A nanobody against the BrnT family toxin

The starting design is a 113-residue nanobody modelled against a bacterial BrnT family toxin, with its loops lying across the target's strands and a neighbouring helix. All structures and binding effects described here are computed predictions, with no measurement behind them.

Target sequence: MRIEEFIWLPGIIEKILSKHHVTPEAAEQIFYNRPHYRLLEKGRIHGEDMYTASGQTDAGRYLIIFFIIKPSNKALIISARDMDRSERKYYGRKT

Starting design: DVQLQASGGGSVQAGGSLRLSCVASQNISDKYLKGWYRQVPGSQRERVALIFEFFALYAGSVEGRFTISRDNAKNSIYLQMNNLKPEDSAVYYCRAFGDRDYWGQGTQVTVSS

A model of the two together, with the target as the first chain:
């Protein structure tokens, strides 16, 4: 899967920054740094499957990004945060 | 083990409103996605609304008419359904999913013309 563009809603940017201290730039780095994707739920008829992307920023910060795939390989970001302990363990086994 | 209990269904004329409630038997982490699904007999269950942290997603057929919300102090999510149409008639199920997948028992919504 290759993500070509990102959709950031202003309310989501503000909340992710204030609650999780993640900038859009940091979240987007995950998609360029060989992320591990996990399907959370398939969309109805037209795609819009829900995924996580797990990876590290350029600075080495471990993030998990929640997104919905949109037409033309756009990612609608719905949340981004630091991995918790179990997510870090799972991610480490994949790398 | 977490149990979800959906309620608030019933019969209503087209154009009417209903509010569905779903109560969890214990707190479910905010890391879980939570939402409402509906099913007409003989069809697959379809996603109606989903809430995750500060994001809400709606099926196109209900956008602008339905609103999902939550009250973490009451371990509850809600679906406010306005301007109901006969095609909204279905059994409605609440769901919470993450590393585990929990479904409530359905509540019937019937909209007559």
């Amino acid at each position: 899967m290759r993500i070509e563009e990102f959709i950031w809603l202003p309310g989501i940017i503000e909340k992710i920054l204030s609650k999780h201290h993640v900038t859009p730039e940091a979240a987007e780095q995950i998609f360029y740094n060989r992320p591990h994707y996990r399907l959370l739920e398939k969309g109805r008829i037209h795609g819009e499957d829900m995924y996580t992307a797990s990876g590290q920023t350029d600075a080495g910060r471990y993030l998990i990004i929640f997104f919905i795939i949109k037409p033309s390989n756009k990612a609608l970001i719905i949340s981004a945060r630091d991995m918790d302990r179990s997510e870090r363990k799972y991610y480490g086994r994949k790398t | 083990d977490v149990q979800l209990q959906a309620s608030g269904g019933g019969s209503v004329q087209a154009g009417g409103s209903l509010r569905l409630s779903c109560v969890a038997s214990q707190n479910i982490s905010d890391k879980y996605l939570k939402g409402w699904y509906r099913q007409v007999p003989g069809s697959q269950r379809e996603r109606v609304a989903l809430i995750f942290e500060f994001f809400a997603l709606y099926a196109g057929s209900v956008e602008g008419r339905f609103t999902i919300s939550r009250d973490n102090a009451k371990n509850s999510i809600y679906l406010q359904m306005n301007n109901l149409k006969p095609e909204d008639s279905a059994v409605y199920y609440c769901r919470a999913f993450g590393d585990r997948d929990y479904w409530g028992q359905g509540t019937q919504v019937t909209v007559s013309s």

Numbering is sequential along each chain, not an antibody scheme. In the binder's CDR2, Phe52, Phe55 and Leu57 cover hydrophobic target residues including Phe66, Ile68 and Ile78, while Glu53 and Phe54 reach the helix. In CDR1, Lys31 pairs with the target's Asp84 and Leu33 rests on its Met50. The binder's framework and CDR3 gather around the target's Glu41. Each mutant is built on, and compared with, the best design so far, called the reference.

The first mutant changes glutamate 53 to tryptophan in CDR2, and its predicted binding strength is far lower than the reference's. The glutamate hydrogen-bonds to the target's His20 and Ser79, whereas the mutant cannot be placed reliably on the target. A bulky indole probably cannot substitute for a carboxylate in this polar spot.

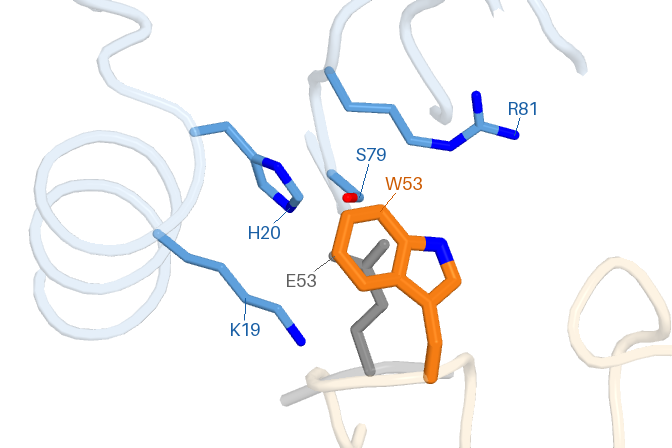
Glutamate 53 to tryptophan near the target's Lys19, His20, Ser79 and Arg81, with the old side chain gray, the new one orange and target residues blue. Only one of the repeated predictions is pictured each time, with dashes for its possible hydrogen bonds; the text counts only contacts that most of the models share.

Changing phenylalanine 54 to leucine, also in CDR2, is predicted to disfavor binding. The ring lies against the target's helical Lys15 and Lys19, and with leucine the binder's position becomes uncertain. An aromatic face may suit the long lysine side chains better than a smaller, branched group does.

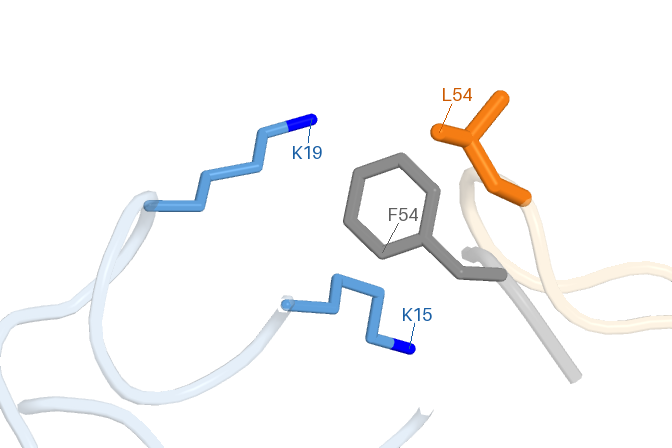
Phenylalanine 54 to leucine, with the target's Lys15 and Lys19.

For lysine 31 to tyrosine together with phenylalanine 55 to glycine, predicted binding is sharply down. The pair removes both a salt bridge to the target's Asp84 and a ring that covers its Ile12, Ile68, Leu76 and Ile78. No dependable binding arrangement emerges, and either loss could be responsible.

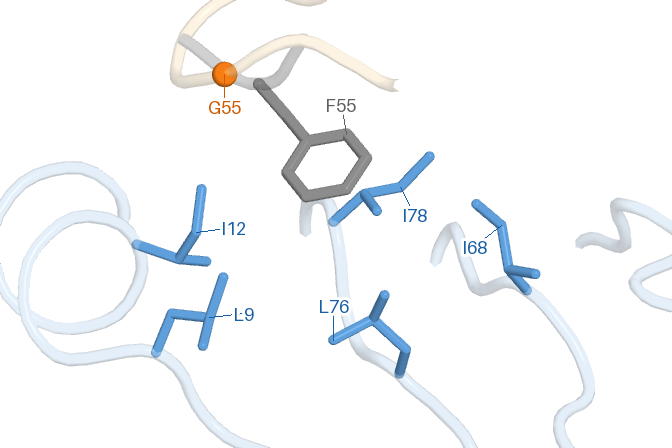
Phenylalanine 55 to glycine, laid onto the earlier design's pose, with the target's Leu9, Ile12, Ile68, Leu76 and Ile78.

In CDR1, changing leucine 33 to proline greatly increases predicted affinity. Proline keeps the contact with the target's Met50 and adds Phe66. Nearby, the binder's Lys31 backbone gains a hydrogen bond to the target's Arg81, and its Tyr32 meets Phe66 and hydrogen-bonds to Glu87, although CDR2 lets go of Ile68. Proline's restricted backbone may hold the loop in a shape that fits the strands. This mutant becomes the reference.

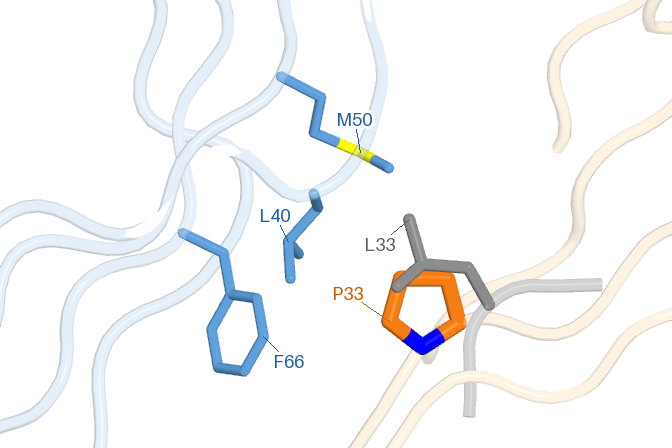
Leucine 33 to proline, with the target's Leu40, Met50 and Phe66.

With glycine 98 to tyrosine in CDR3, modelled binding seems weaker than for the reference. The glycine backbone hydrogen-bonds to the target's Arg38, while the tyrosine finds no lasting partner, and the binder's Phe97 loses the target's Met50. In this setting the larger residue appears to disturb the loop with nothing in return.

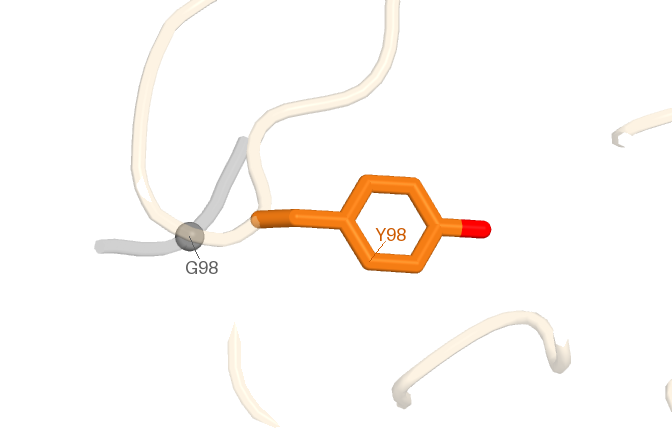
Glycine 98 to tyrosine, with no target residue close enough to draw.

Changing phenylalanine 52 to histidine and glutamate 53 to aspartate in CDR2 favors binding in the prediction. Histidine stays against the target's Phe66 and trades Ser79 for Ile78. Aspartate keeps the hydrogen bonds to His20 and Ser79 and adds a salt bridge to Lys19, so a shorter acid seems well matched to this site. The binder's Pro33 and Phe55 also pick up the target's Leu40 and Leu76, respectively. Neither mutation can be credited alone, and both enter the reference.

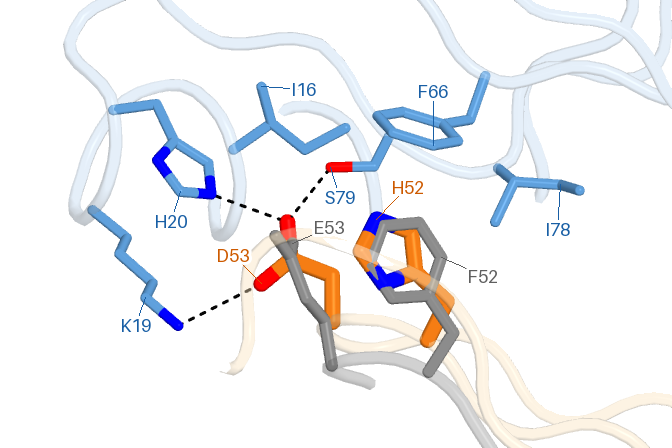
Phenylalanine 52 to histidine and glutamate 53 to aspartate, with the target's Ile16, Lys19, His20, Phe66, Ile78 and Ser79.

For glycine 98 to tyrosine on this new reference, predicted binding is down. The backbone bond to the target's Arg38 again disappears without a replacement, and this time the binder's Phe97 loses the target's Glu41.

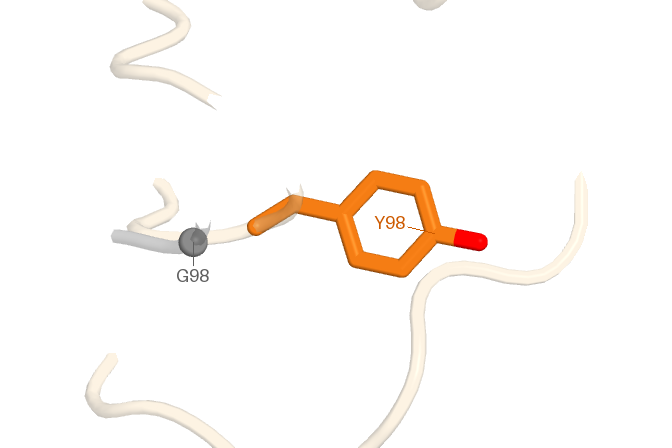
Glycine 98 to tyrosine, with no target residue within drawing range.

Combining aspartate 30 to glutamate in CDR1 with glycine 98 to tyrosine decreases predicted affinity. Aspartate has no regular partner, and the longer glutamate reaches the target's Lys19 to form a salt bridge. The tyrosine only grazes Arg38, however, and the new ion pair apparently fails to offset its cost.

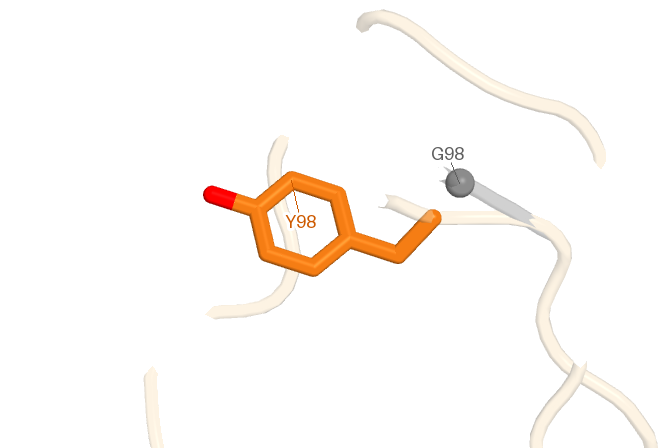
Glycine 98 to tyrosine in the double mutant, with no target residue near enough to show.

With phenylalanine 55 to tryptophan and phenylalanine 97 to isoleucine, computed binding strength is much lower than the reference's. Tryptophan keeps the target's Leu9 and Ile78 but exchanges Leu76 for Ile12. In CDR3, isoleucine retains Leu40 and gives up Glu41 and Met50. Both positions remain hydrophobic, which suggests that shape matters, though the two effects cannot be separated.

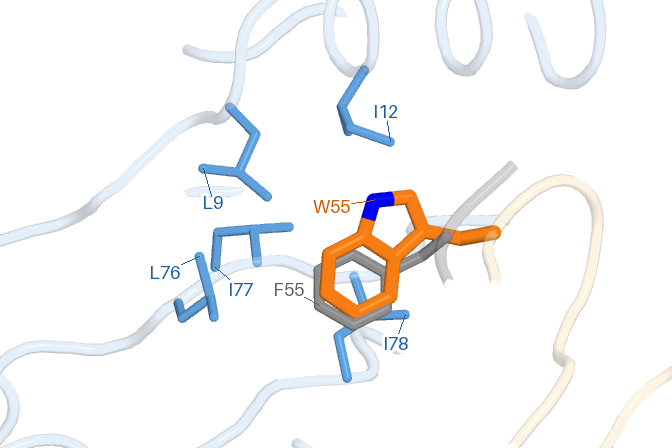
Phenylalanine 55 to tryptophan, with the target's Leu9, Ile12, Leu76, Ile77 and Ile78.

Pairing glycine 98 to tyrosine with arginine 100 to aspartate in CDR3 is expected to disfavor binding strongly. The backbone bond to the target's Arg38 gives way to a glancing contact. Position 100 has no persistent partner with either charge, so the contacts do not explain the size of the drop.

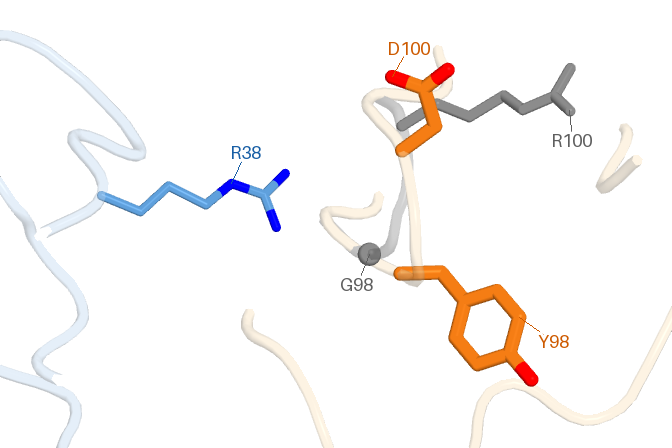
Glycine 98 to tyrosine and arginine 100 to aspartate, with the target's Arg38.

For phenylalanine 54 to leucine with arginine 95 to tyrosine, predicted binding is steeply down. The mutant lacks the ring against the target's Lys15 and Lys19 and the CDR3 arginine that pairs with Glu41, and its placement is unreliable. Leucine alone was unfavorable earlier, and losing the salt bridge may add to that.

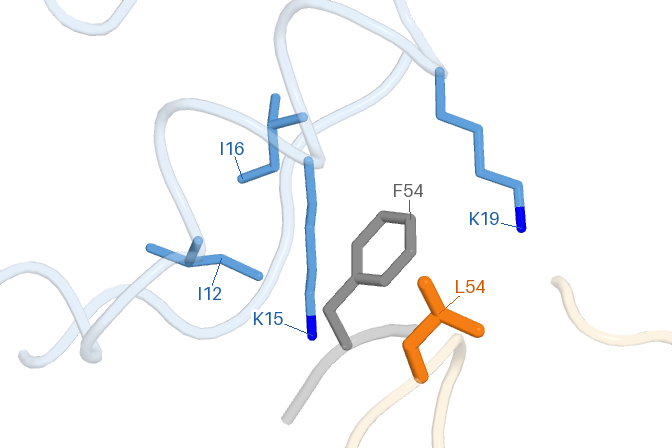
Phenylalanine 54 to leucine, with the target's Ile12, Lys15, Ile16 and Lys19.

In CDR2, changing leucine 57 to phenylalanine greatly decreases predicted affinity. Leucine just brushes the target's Ile68, whereas the ring sits against both Ile68 and Ile78. Elsewhere the binder's Phe54 gains the target's Ile16, but Pro33 and Phe97 lose Met50, and Phe55 loses Leu76. The added bulk may shift the binder, improving local packing at the expense of the wider fit.

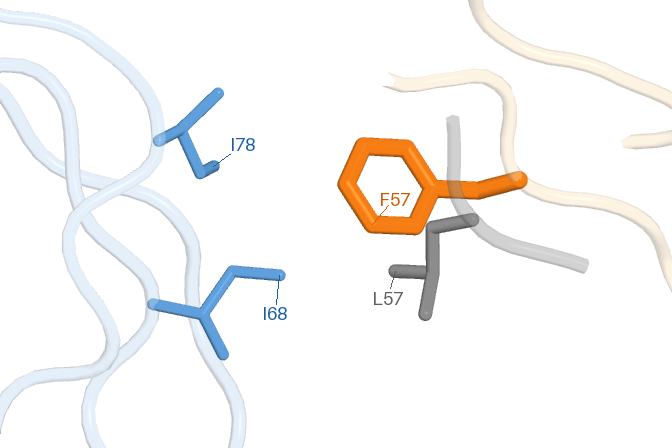
Leucine 57 to phenylalanine, with the target's Ile68 and Ile78.

With lysine 31 to arginine, predicted binding strength seems about level with the reference. Arginine preserves the backbone bond to the target's Arg81 and the salt bridge to Asp84, and adds one to Glu87. It also brings positive charge close to Arg81, which may cancel the benefit. The reference keeps lysine.

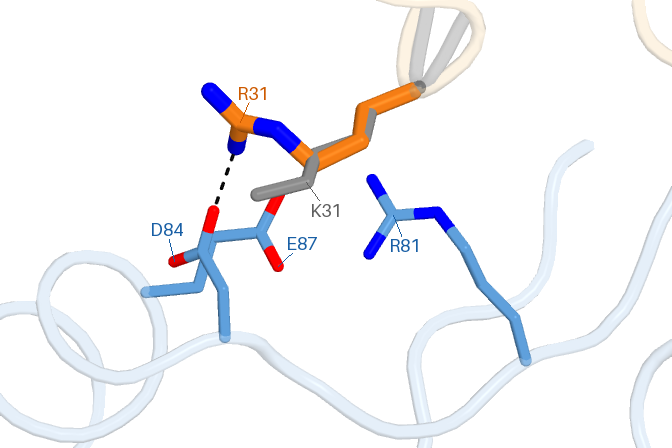
Lysine 31 to arginine, with the target's Arg81, Asp84 and Glu87.

Changing alanine 56 to isoleucine in CDR2 and aspartate 99 to threonine in CDR3 is predicted to favor binding. Neither residue at position 56 holds a target contact, and both at position 99 only skim the target's Arg38. The binder's Arg70 no longer sits near the like-charged Lys19 of the target, while Pro33 loses Leu40. These small shifts do not clearly explain the gain. Both mutations are carried forward.

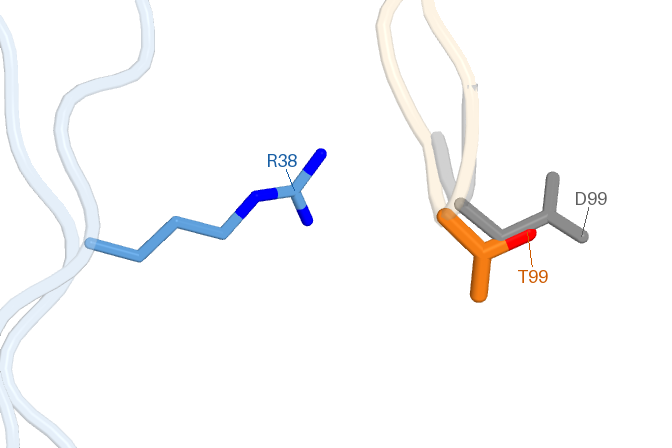
Aspartate 99 to threonine, with the target's Arg38.

For leucine 50 to isoleucine in CDR2, computed binding is down. Leucine rests on the target's Met50, but isoleucine leaves it and makes only marginal contact with Glu41. Branching nearer the backbone probably denies it the necessary reach, and Pro33 regaining the target's Leu40 does not compensate.

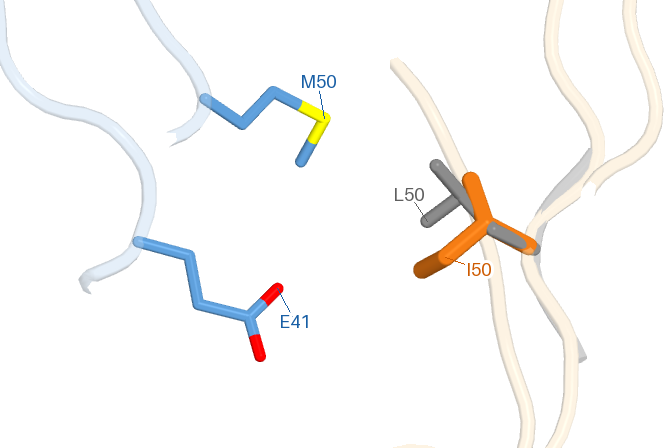
Leucine 50 to isoleucine, with the target's Glu41 and Met50.

On the reference carrying Ile56 and Thr99, glycine 98 to tyrosine increases predicted affinity. In place of the backbone bond to the target's Arg38, the ring now settles against Leu40, Ile64, Phe66 and Glu87, with a hydrogen bond to Glu87. The binder's Tyr32 gives up Phe66 and Glu87, its Lys31 loses the backbone bond to Arg81, and its Phe55 gains Ile77. Tyrosine suits a hydrophobic patch with an acidic edge, yet it never reached this one in the earlier mutants. The neighbouring Thr99 may let the loop deliver it there, although Ile56 arrived at the same time. This mutant becomes the reference.

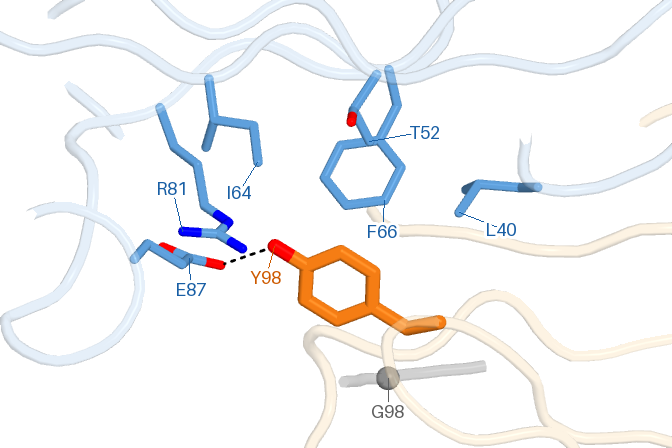
Glycine 98 to tyrosine, with the target's Leu40, Thr52, Ile64, Phe66, Arg81 and Glu87.

With lysine 31 to aspartate, modelled binding seems weaker than for the reference. Aspartate forms a salt bridge with the target's Arg81, but abandons the one with Asp84 and puts negative charge near both Asp84 and Glu87. The binder's Phe55 also loses the target's Ile77. Since lysine and arginine fare alike, this mixed patch appears to prefer a positive partner.

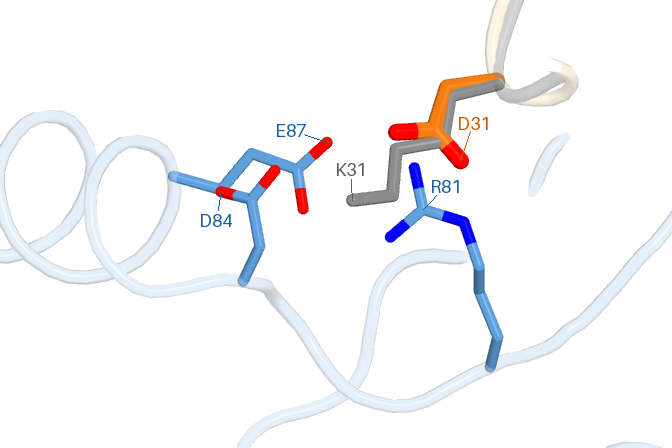
Lysine 31 to aspartate, with the target's Arg81, Asp84 and Glu87.

The best design overall therefore carries Pro33, His52, Asp53, Ile56, Tyr98 and Thr99. It is predicted to bind far better than the starting design, and its interface is modelled with confidence.

Final design: DVQLQASGGGSVQAGGSLRLSCVASQNISDKYPKGWYRQVPGSQRERVALIHDFFILYAGSVEGRFTISRDNAKNSIYLQMNNLKPEDSAVYYCRAFYTRDYWGQGTQVTVSS

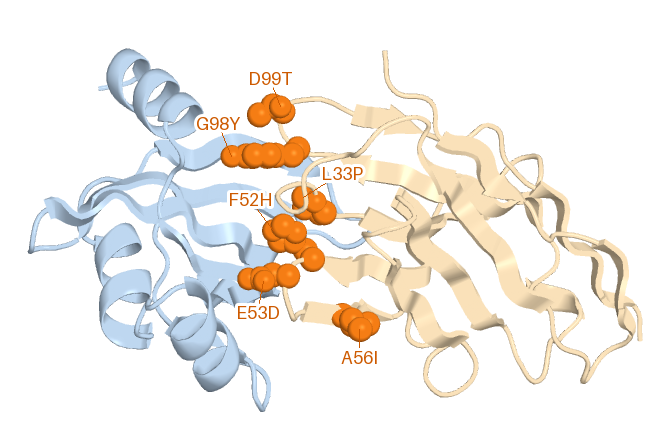
The whole final complex, with the target pale blue, the binder pale orange and side chains that differ from the start as orange spheres.

For this target, the predictions favor closely fitted hydrophobic and aromatic side chains over the strands. The binder's Pro33, Leu50 and Phe97 cover the target's Met50, His52 meets Phe66 and Ile78, and Phe55 lies on the patch around Leu76 and Ile78. Tyr98 helps where it can reach the target's Ile64, Phe66 and Glu87, which occurs only with Ile56 and Thr99 present. Facing the target's helix, the predictions favor an aromatic ring at binder position 54 and an acid at 53 for Lys19, His20 and the adjacent strand's Ser79. They also favor a positive residue at 31 for Asp84. The binder's Tyr37, Arg47 and Arg95 hold the target's Glu41 and its Glu46 pairs with Arg44, though none is tested alone.

The predictions argue against tryptophan at binder position 53, leucine at 54, phenylalanine at 57, isoleucine at 50 and aspartate at 31, and they counsel caution in replacing Phe55, Arg95 or Phe97. An added contact tends to help only when the surrounding loops can accommodate it without giving up a better fit elsewhere.